The site on L-2-amino-thiazoline-4-carboxylic acid hydrolase from Spirochaetota posed a mixed chemical problem: a binder had to cover greasy, methionine-rich helices while accommodating the charged side chains and backbone groups around them. All structures and binding effects here were predictions, and experiments might show something different.

Target sequence: MLSEADKRTIVQKLELIDYLYQRHGQAILDDVGRLESGRMHAIWVDIKSGANGPEDLLNVLWRDMGGEMGMAWTERRDEAGWLRLRCTSCPFADLARAHGYAAAGYALFCAGDHGIVSGFNPELEFSRSTTLMAGDDCCDHAYRLRGG

Starting nanobody: QVQLVESGGGSVQAGGSLRLSCAASGSTSLIARVGWFRQAPGKEREGVAALTPRDGSTYYADSVKGRFTVSLDNAKNTVYLQMNSLKPEDTALYYCAAEGIRLGAAGYFGLEDYWGQGTQVTVSA

The predicted pose of the binder on its target:
Amino acid sequence: MLSEADKRTIVQKLELIDYLYQRHGQAILDDVGRLESGRMHAIWVDIKSGANGPEDLLNVLWRDMGGEMGMAWTERRDEAGWLRLRCTSCPFADLARAHGYAAAGYALFCAGDHGIVSGFNPELEFSRSTTLMAGDDCCDHAYRLRGG
Amino acid sequence: QVQLVESGGGSVQAGGSLRLSCAASGSTSLIARVGWFRQAPGKEREGVAALTPRDGSTYYADSVKGRFTVSLDNAKNTVYLQMNSLKPEDTALYYCAAEGIRLGAAGYFGLEDYWGQGTQVTVSA
Repeated sequence: MLSEADKRTIVQKLELIDYLYQRHGQAILDDVGRLESGRMHAIWVDIKSGANGPEDLLNVLWRDMGGEMGMAWTERRDEAGWLRLRCTSCPFADLARAHGYAAAGYALFCAGDHGIVSGFNPELEFSRSTTLMAGDDCCDHAYRLRGG
Repeated sequence: QVQLVESGGGSVQAGGSLRLSCAASGSTSLIARVGWFRQAPGKEREGVAALTPRDGSTYYADSVKGRFTVSLDNAKNTVYLQMNSLKPEDTALYYCAAEGIRLGAAGYFGLEDYWGQGTQVTVSA
């Protein structure tokens, strides 16, 4: 769970990013997202769980980390080999949206998910078309081994 | 949270061997690196040996190469330091340490250091 000090720091970062975004447009958000995705990649290249497959990513990113944050999701596995999640609770989205900083929040937090996946296993495909951060009903993260 | 508990320290004569153990509990799947540090009285803490679970790569301080071996038992979440051909200058408090992923406020995820309490190794001439 996020501490009050953590929340204050996050809001200050989001405010700065949003200020720049309002003045300079989408390129600011793209740069922030690229920076954070790169940082996540660099962190996650050293993480090992089983064969670093989709089920292993579910265990470490969602069951361990997401569970600690109090995220809520459901899982299903389809015939095309996708492990699909429906996430309906995210404290980062709650915080960013409460302050009106959803676009900055996506760049700072959600864009980094690409880096997490690429670092954890470059053979994983990652798909996501909806996010709580953008105001959708869920985050629809999906993972599959390439060629799956 | 990751928690680390060392064991296996003790007294031994020069030339002897000891094996230290570090049992890890908590979110151990998020550990990027794990290893051993030591601190002798009046000296700075120094890195001794480390292991990266992802690819099994290891690091050893020059002073211990060829004598110490770090290893990991994934099933037990336990890191070992096998210390052979011990010398009086190996006398120190030995700490298990890990670098792991933590949910960070400002950067979504960050790296954080976790430390055990230390276990004493004393090598007599």

Residues were numbered sequentially along each chain, with no antibody numbering scheme. Each round mutated the parent sequence, meaning the best design so far.

## Round 1: R54K+A105L

R54K+A105L in the binder's loops was predicted to strongly disfavor binding. In CDR2, R54 had hydrogen-bonded to the backbone of target V45, I47, G119 and F120, whereas A105 in CDR3 only grazed target D6. The variant could not be placed reliably. Lysine kept the charge but probably could not replace arginine's broad array of hydrogen-bond donors.

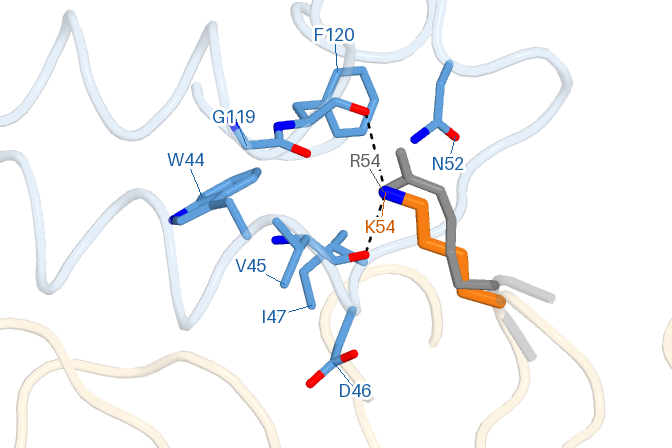
R54K near target V45, I47 and F120, with the old side chain gray, the new one orange and target residues blue. Each close-up shows one of several predicted models, with close polar atoms joined by dashes; a bond that most other predictions lack is treated as absent in the text.

## Round 2: A32Q+A105Q+G107W

With A32Q+A105Q+G107W, the predicted hold on the target became far looser. Binder A32 (CDR1), A105 and G107 (CDR3) had only brushed the target. Larger replacements may have crowded the interface, though no dependable pose emerged to show it.

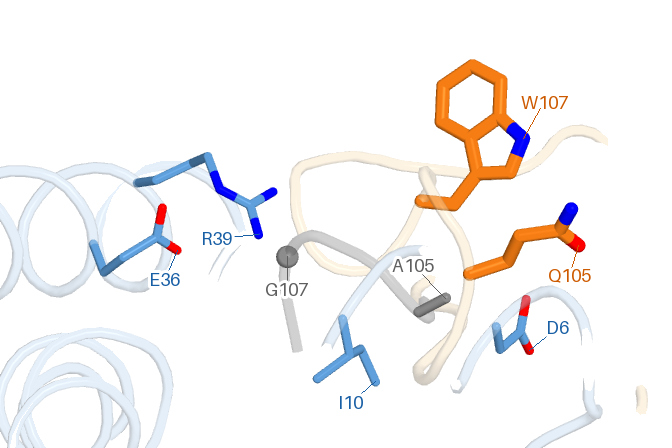
G107W+A105Q overlaid on the parent pose, near target D6, I10, E36 and R39.

## Round 3: L30A+G107S+L111N

Modelling L30A+G107S+L111N suggested much poorer binding, with no clear pose. L30 in CDR1 had rested against target M65, and L111 in CDR3 against target I43. Shortening one leucine and making the other polar plausibly sacrificed hydrophobic contact.

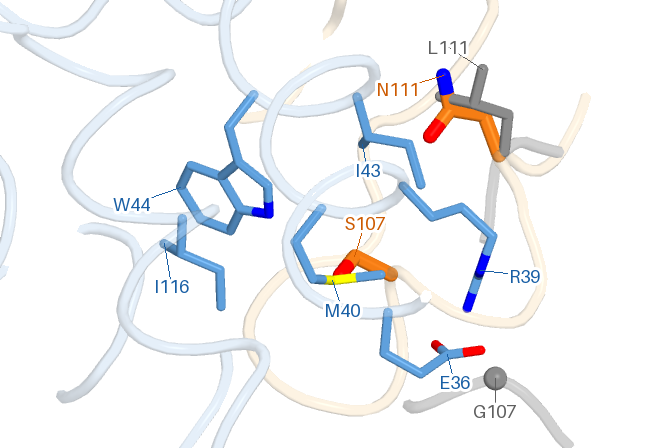
G107S+L111N overlaid on the parent pose, near target R39 and I43.

## Round 4: R54V+A105E+G107D

According to the prediction, R54V+A105E+G107D made the binder far worse at holding the target, and its placement was uncertain. Valine's side chain could make none of binder R54's hydrogen bonds. The new CDR3 carboxylates may also have been repelled by target D6 and E36.

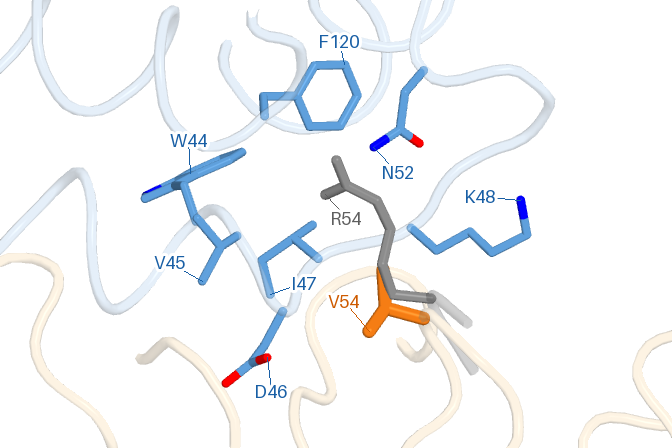
R54V beside target V45, D46, I47 and F120.

## Round 5: T52P+F109P

Introduced into the binder, T52P+F109P severely compromised predicted affinity and left no trustworthy pose. Binder F109 had nestled among target M40, W44, L61, M65 and I116, its backbone hydrogen-bonding to target R39. Proline offered no aromatic ring and may have distorted CDR3, or CDR2, where T52 had touched target D46.

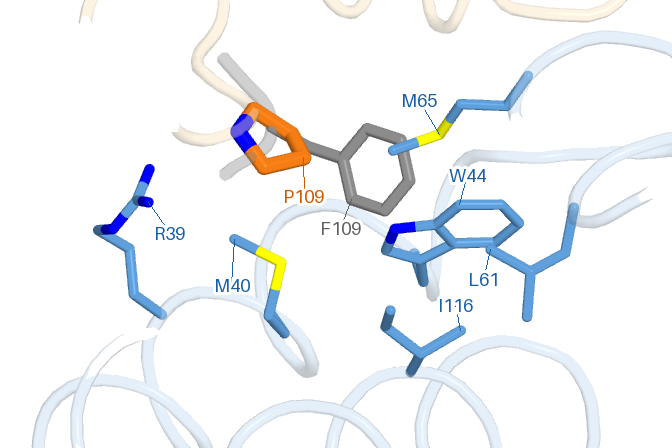
F109P among target M40, W44, L61, M65 and I116.

## Round 6: I31R+L103E

I31R+L103E heavily disfavored modelled binding, leaving the arrangement unresolved. L103 in CDR3 had leaned on target M69, and burying a glutamate there would probably be costly. I31 in CDR1 had scarcely met the target, but its replacement could also have contributed.

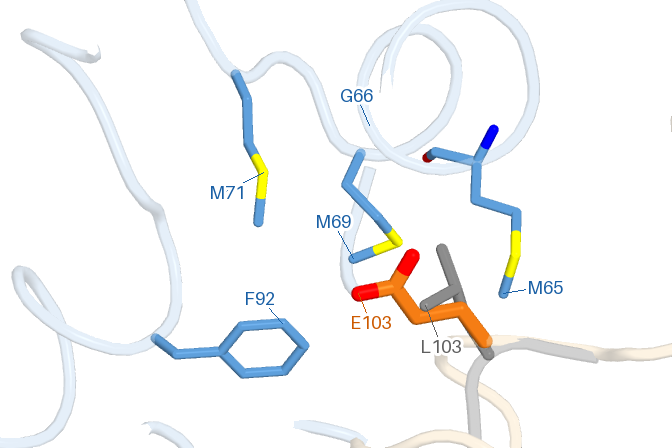
L103E near target M65, M69 and F92.

## Round 7: R54L+R102Q+A106P

After R54L+R102Q+A106P, the computed grip was much looser and the pose doubtful. Leucine could not supply binder R54's polar contacts, and proline may have disturbed the backbone hydrogen bond from CDR3's A106 to target K13. Binder R102 had merely skimmed target M65.

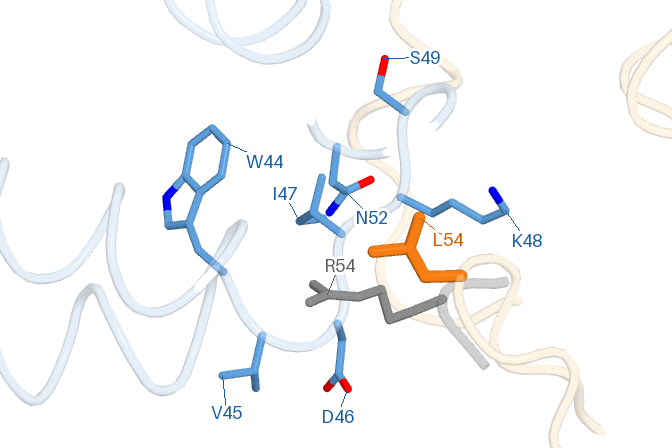
R54L overlaid on the parent pose, near target V45, D46 and I47.

## Round 8: A32F+R54M+A105L

Evaluating A32F+R54M+A105L suggested far poorer predicted binding, without a settled pose. Methionine offered length at binder position 54 but no hydrogen-bond donor. Enlarging the two alanines may have added crowding near target D46 and D6.

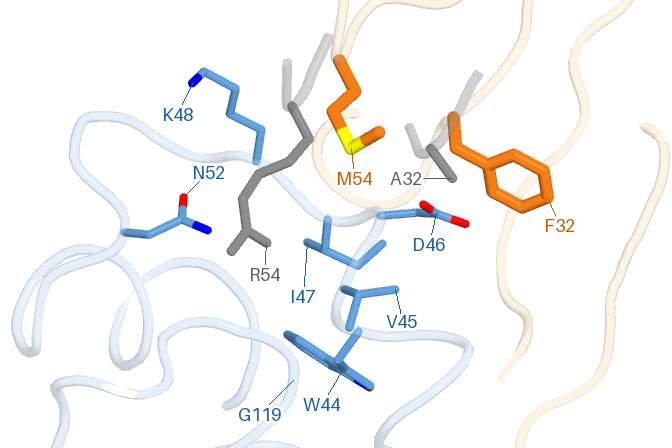
R54M+A32F beside target V45, D46 and I47.

## Round 9: I31T+I101S+G107S

In the prediction, I31T+I101S+G107S left the binder much less able to hold the target. I101 in CDR3 had covered target I43, W44 and I47, a hydrophobic patch that a small, polar serine probably suited poorly. The variant's own contacts could not be established.

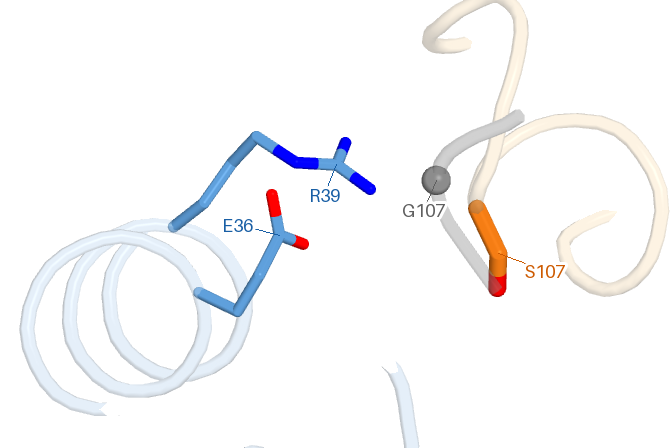
G107S overlaid on the parent pose, near target E36 and R39.

## Round 10: T52A+R54K+R102Y

T52A+R54K+R102Y gave a sharply reduced computed affinity and no reliable pose. Alanine trimmed binder T52, which had lain against target D46. As in round 1, lysine seemed a poor substitute for binder R54, although accompanying mutations clouded both comparisons.

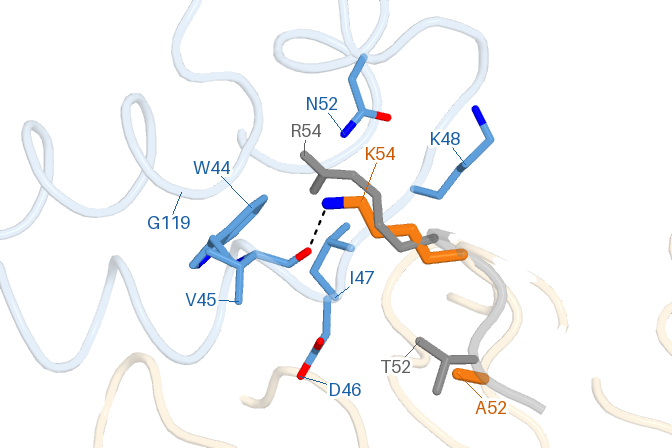
R54K+T52A near target D46, I47 and G119.

## Round 11: L103S+F109P

L103S+F109P within CDR3 was predicted to greatly disfavor binding. It removed both the leucine against target M69 and the ring beside target M40 and W44. Losing so much nonpolar surface may explain why no convincing complex emerged.

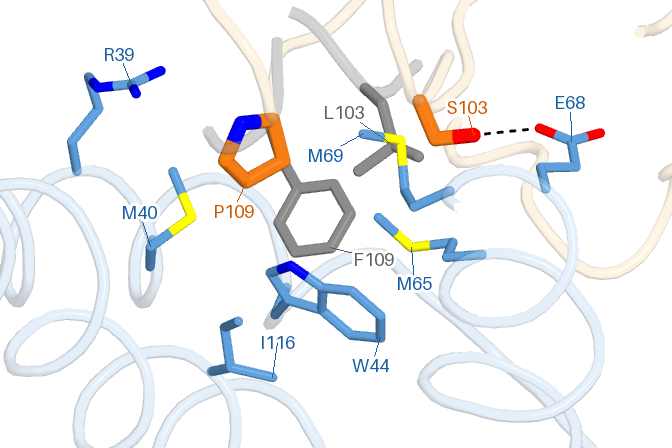
F109P+L103S near target M40, W44, M65 and M69.

## Round 12: S29F+I101Y+L103F

The change was S29F+I101Y+L103F, and the modelled hold was far looser, so the starting design remained the parent sequence. Binder F103 reached beyond target M69 to L61, M65 and F92. However, binder Y101 kept target I43 while losing W44 and I47, and F29 in CDR1 gave up serine's hydrogen bond to target D64. Binder T52 also lost target D46, and binder R54 its bond to target F120. Extra packing in one place apparently could not repay these losses.

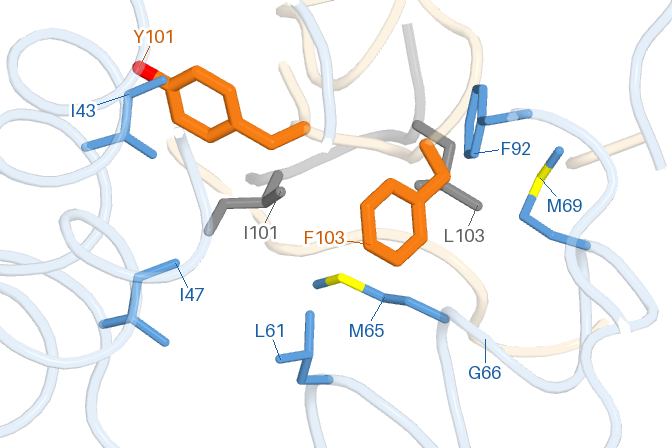
L103F+I101Y among target I43, I47, M65, M69 and F92.

## Round 13: P53A+Y108K+G110E

Modelling P53A+Y108K+G110E suggested better binding, and this variant became the parent sequence. In CDR3, Y108 had packed against target F92 and F109 and hydrogen-bonded to target D113. K108 still touched target F109, but now formed a salt bridge with target E36 and a hydrogen bond to the backbone of target L108. These plausibly outweighed the like charge of nearby target R39.

Binder A53 and E110 hardly touched the target, yet could have reshaped their loops. Elsewhere, binder R54 traded packing against target V45 and K48 for a backbone-to-backbone bond with D46, while binder A32 and L103 gained contact with target D46 and E68, respectively.

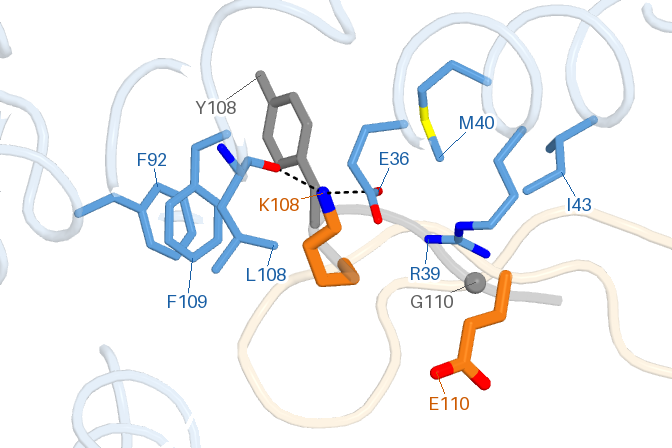
Y108K+G110E near target E36, R39, L108 and F109.

## Round 14: S29K+L30R+I101L

According to the prediction, S29K+L30R+I101L made the binder about as good at holding the target as before, and it was not kept. Binder R30 retained leucine's contact with target M65, adding salt bridges to D64 and E68 and a hydrogen bond to D64's backbone. Binder L101 exchanged target I43 for M65, keeping W44 and I47. Perhaps offsetting this, binder K29 lost serine's hydrogen bond to target D64, and binder R54 lost its backbone bond to target D46.

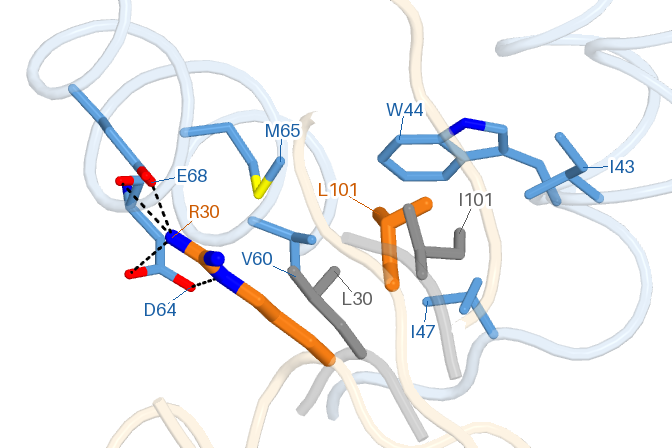
I101L+L30R near target W44, I47, D64, M65 and E68.

## Round 15: L30R+I101L+E112K

Introduced into the binder, L30R+I101L+E112K improved predicted affinity and was carried forward. Binder R30 again paired with target D64 and E68 while lying against M65, suiting arginine's charged tip and nonpolar stem. Binder L101 again covered target W44, I47 and M65, and binder R54 regained packing against target V45.

Unlike round 14, this variant kept binder S29 and carried K112 in CDR3. Position 112 made no lasting target contact before or after, so the contacts did not fully explain the difference.

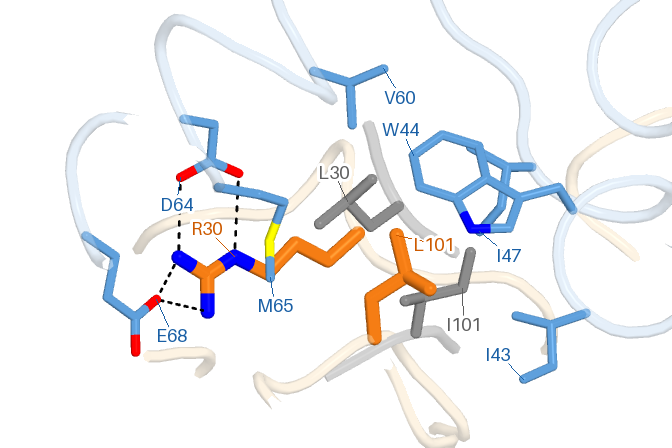
I101L+L30R beside target I43, W44, D64, M65 and E68.

## Round 16: T28I+S29R

T28I+S29R within CDR1 was predicted to favor binding and was kept. In the parent sequence, S29 by now only grazed target I47, K48 and V60. R29 lay against target M65 and formed a salt bridge with E68, which neither phenylalanine nor lysine had done in earlier backgrounds. Binder position 28 had no steady contact either way, making arginine the likelier, though unproven, contributor.

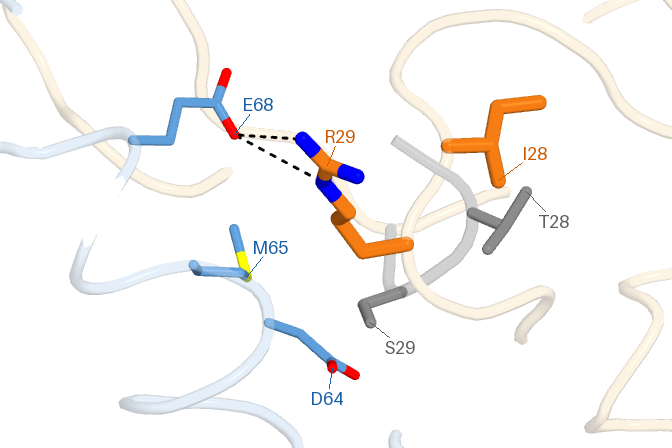
S29R+T28I near target D64, M65 and E68, with the old binder overlaid on the new pose.

## The resulting design

The best design carried T28I+S29R+L30R+P53A+I101L+Y108K+G110E+E112K. Its interface was confidently modelled, and its predicted binding was far better than the starting design's.

Final sequence: QVQLVESGGGSVQAGGSLRLSCAASGSIRRIARVGWFRQAPGKEREGVAALTARDGSTYYADSVKGRFTVSLDNAKNTVYLQMNSLKPEDTALYYCAAEGLRLGAAGKFELKDYWGQGTQVTVSA

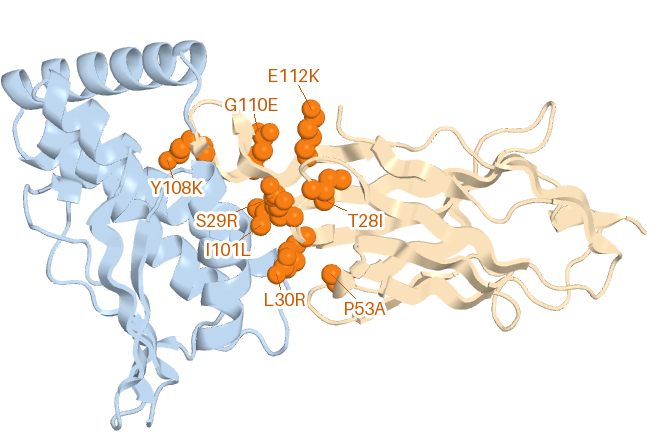
The final complex, with the target pale blue, the binder pale orange and side chains changed from the start as orange spheres.

The predictions favored a hydrophobic CDR3 core: binder F109 among target M40, W44, L61 and M65, with aliphatic residues at binder 101, 103 and 111. Around it, they favored positive side chains facing acids. In the final complex, binder R29, R30, R33 and K108 paired with target E68, D64, D46 and E36, respectively, while binder R54 hydrogen-bonded to the target's backbone.

Because mutations always came in groups, individual warnings remained inferences. The predictions argued against replacing binder R54, even with lysine, putting proline at 109, making 101 or 103 polar or both aromatic, and enlarging the small residues at 32, 105 and 107.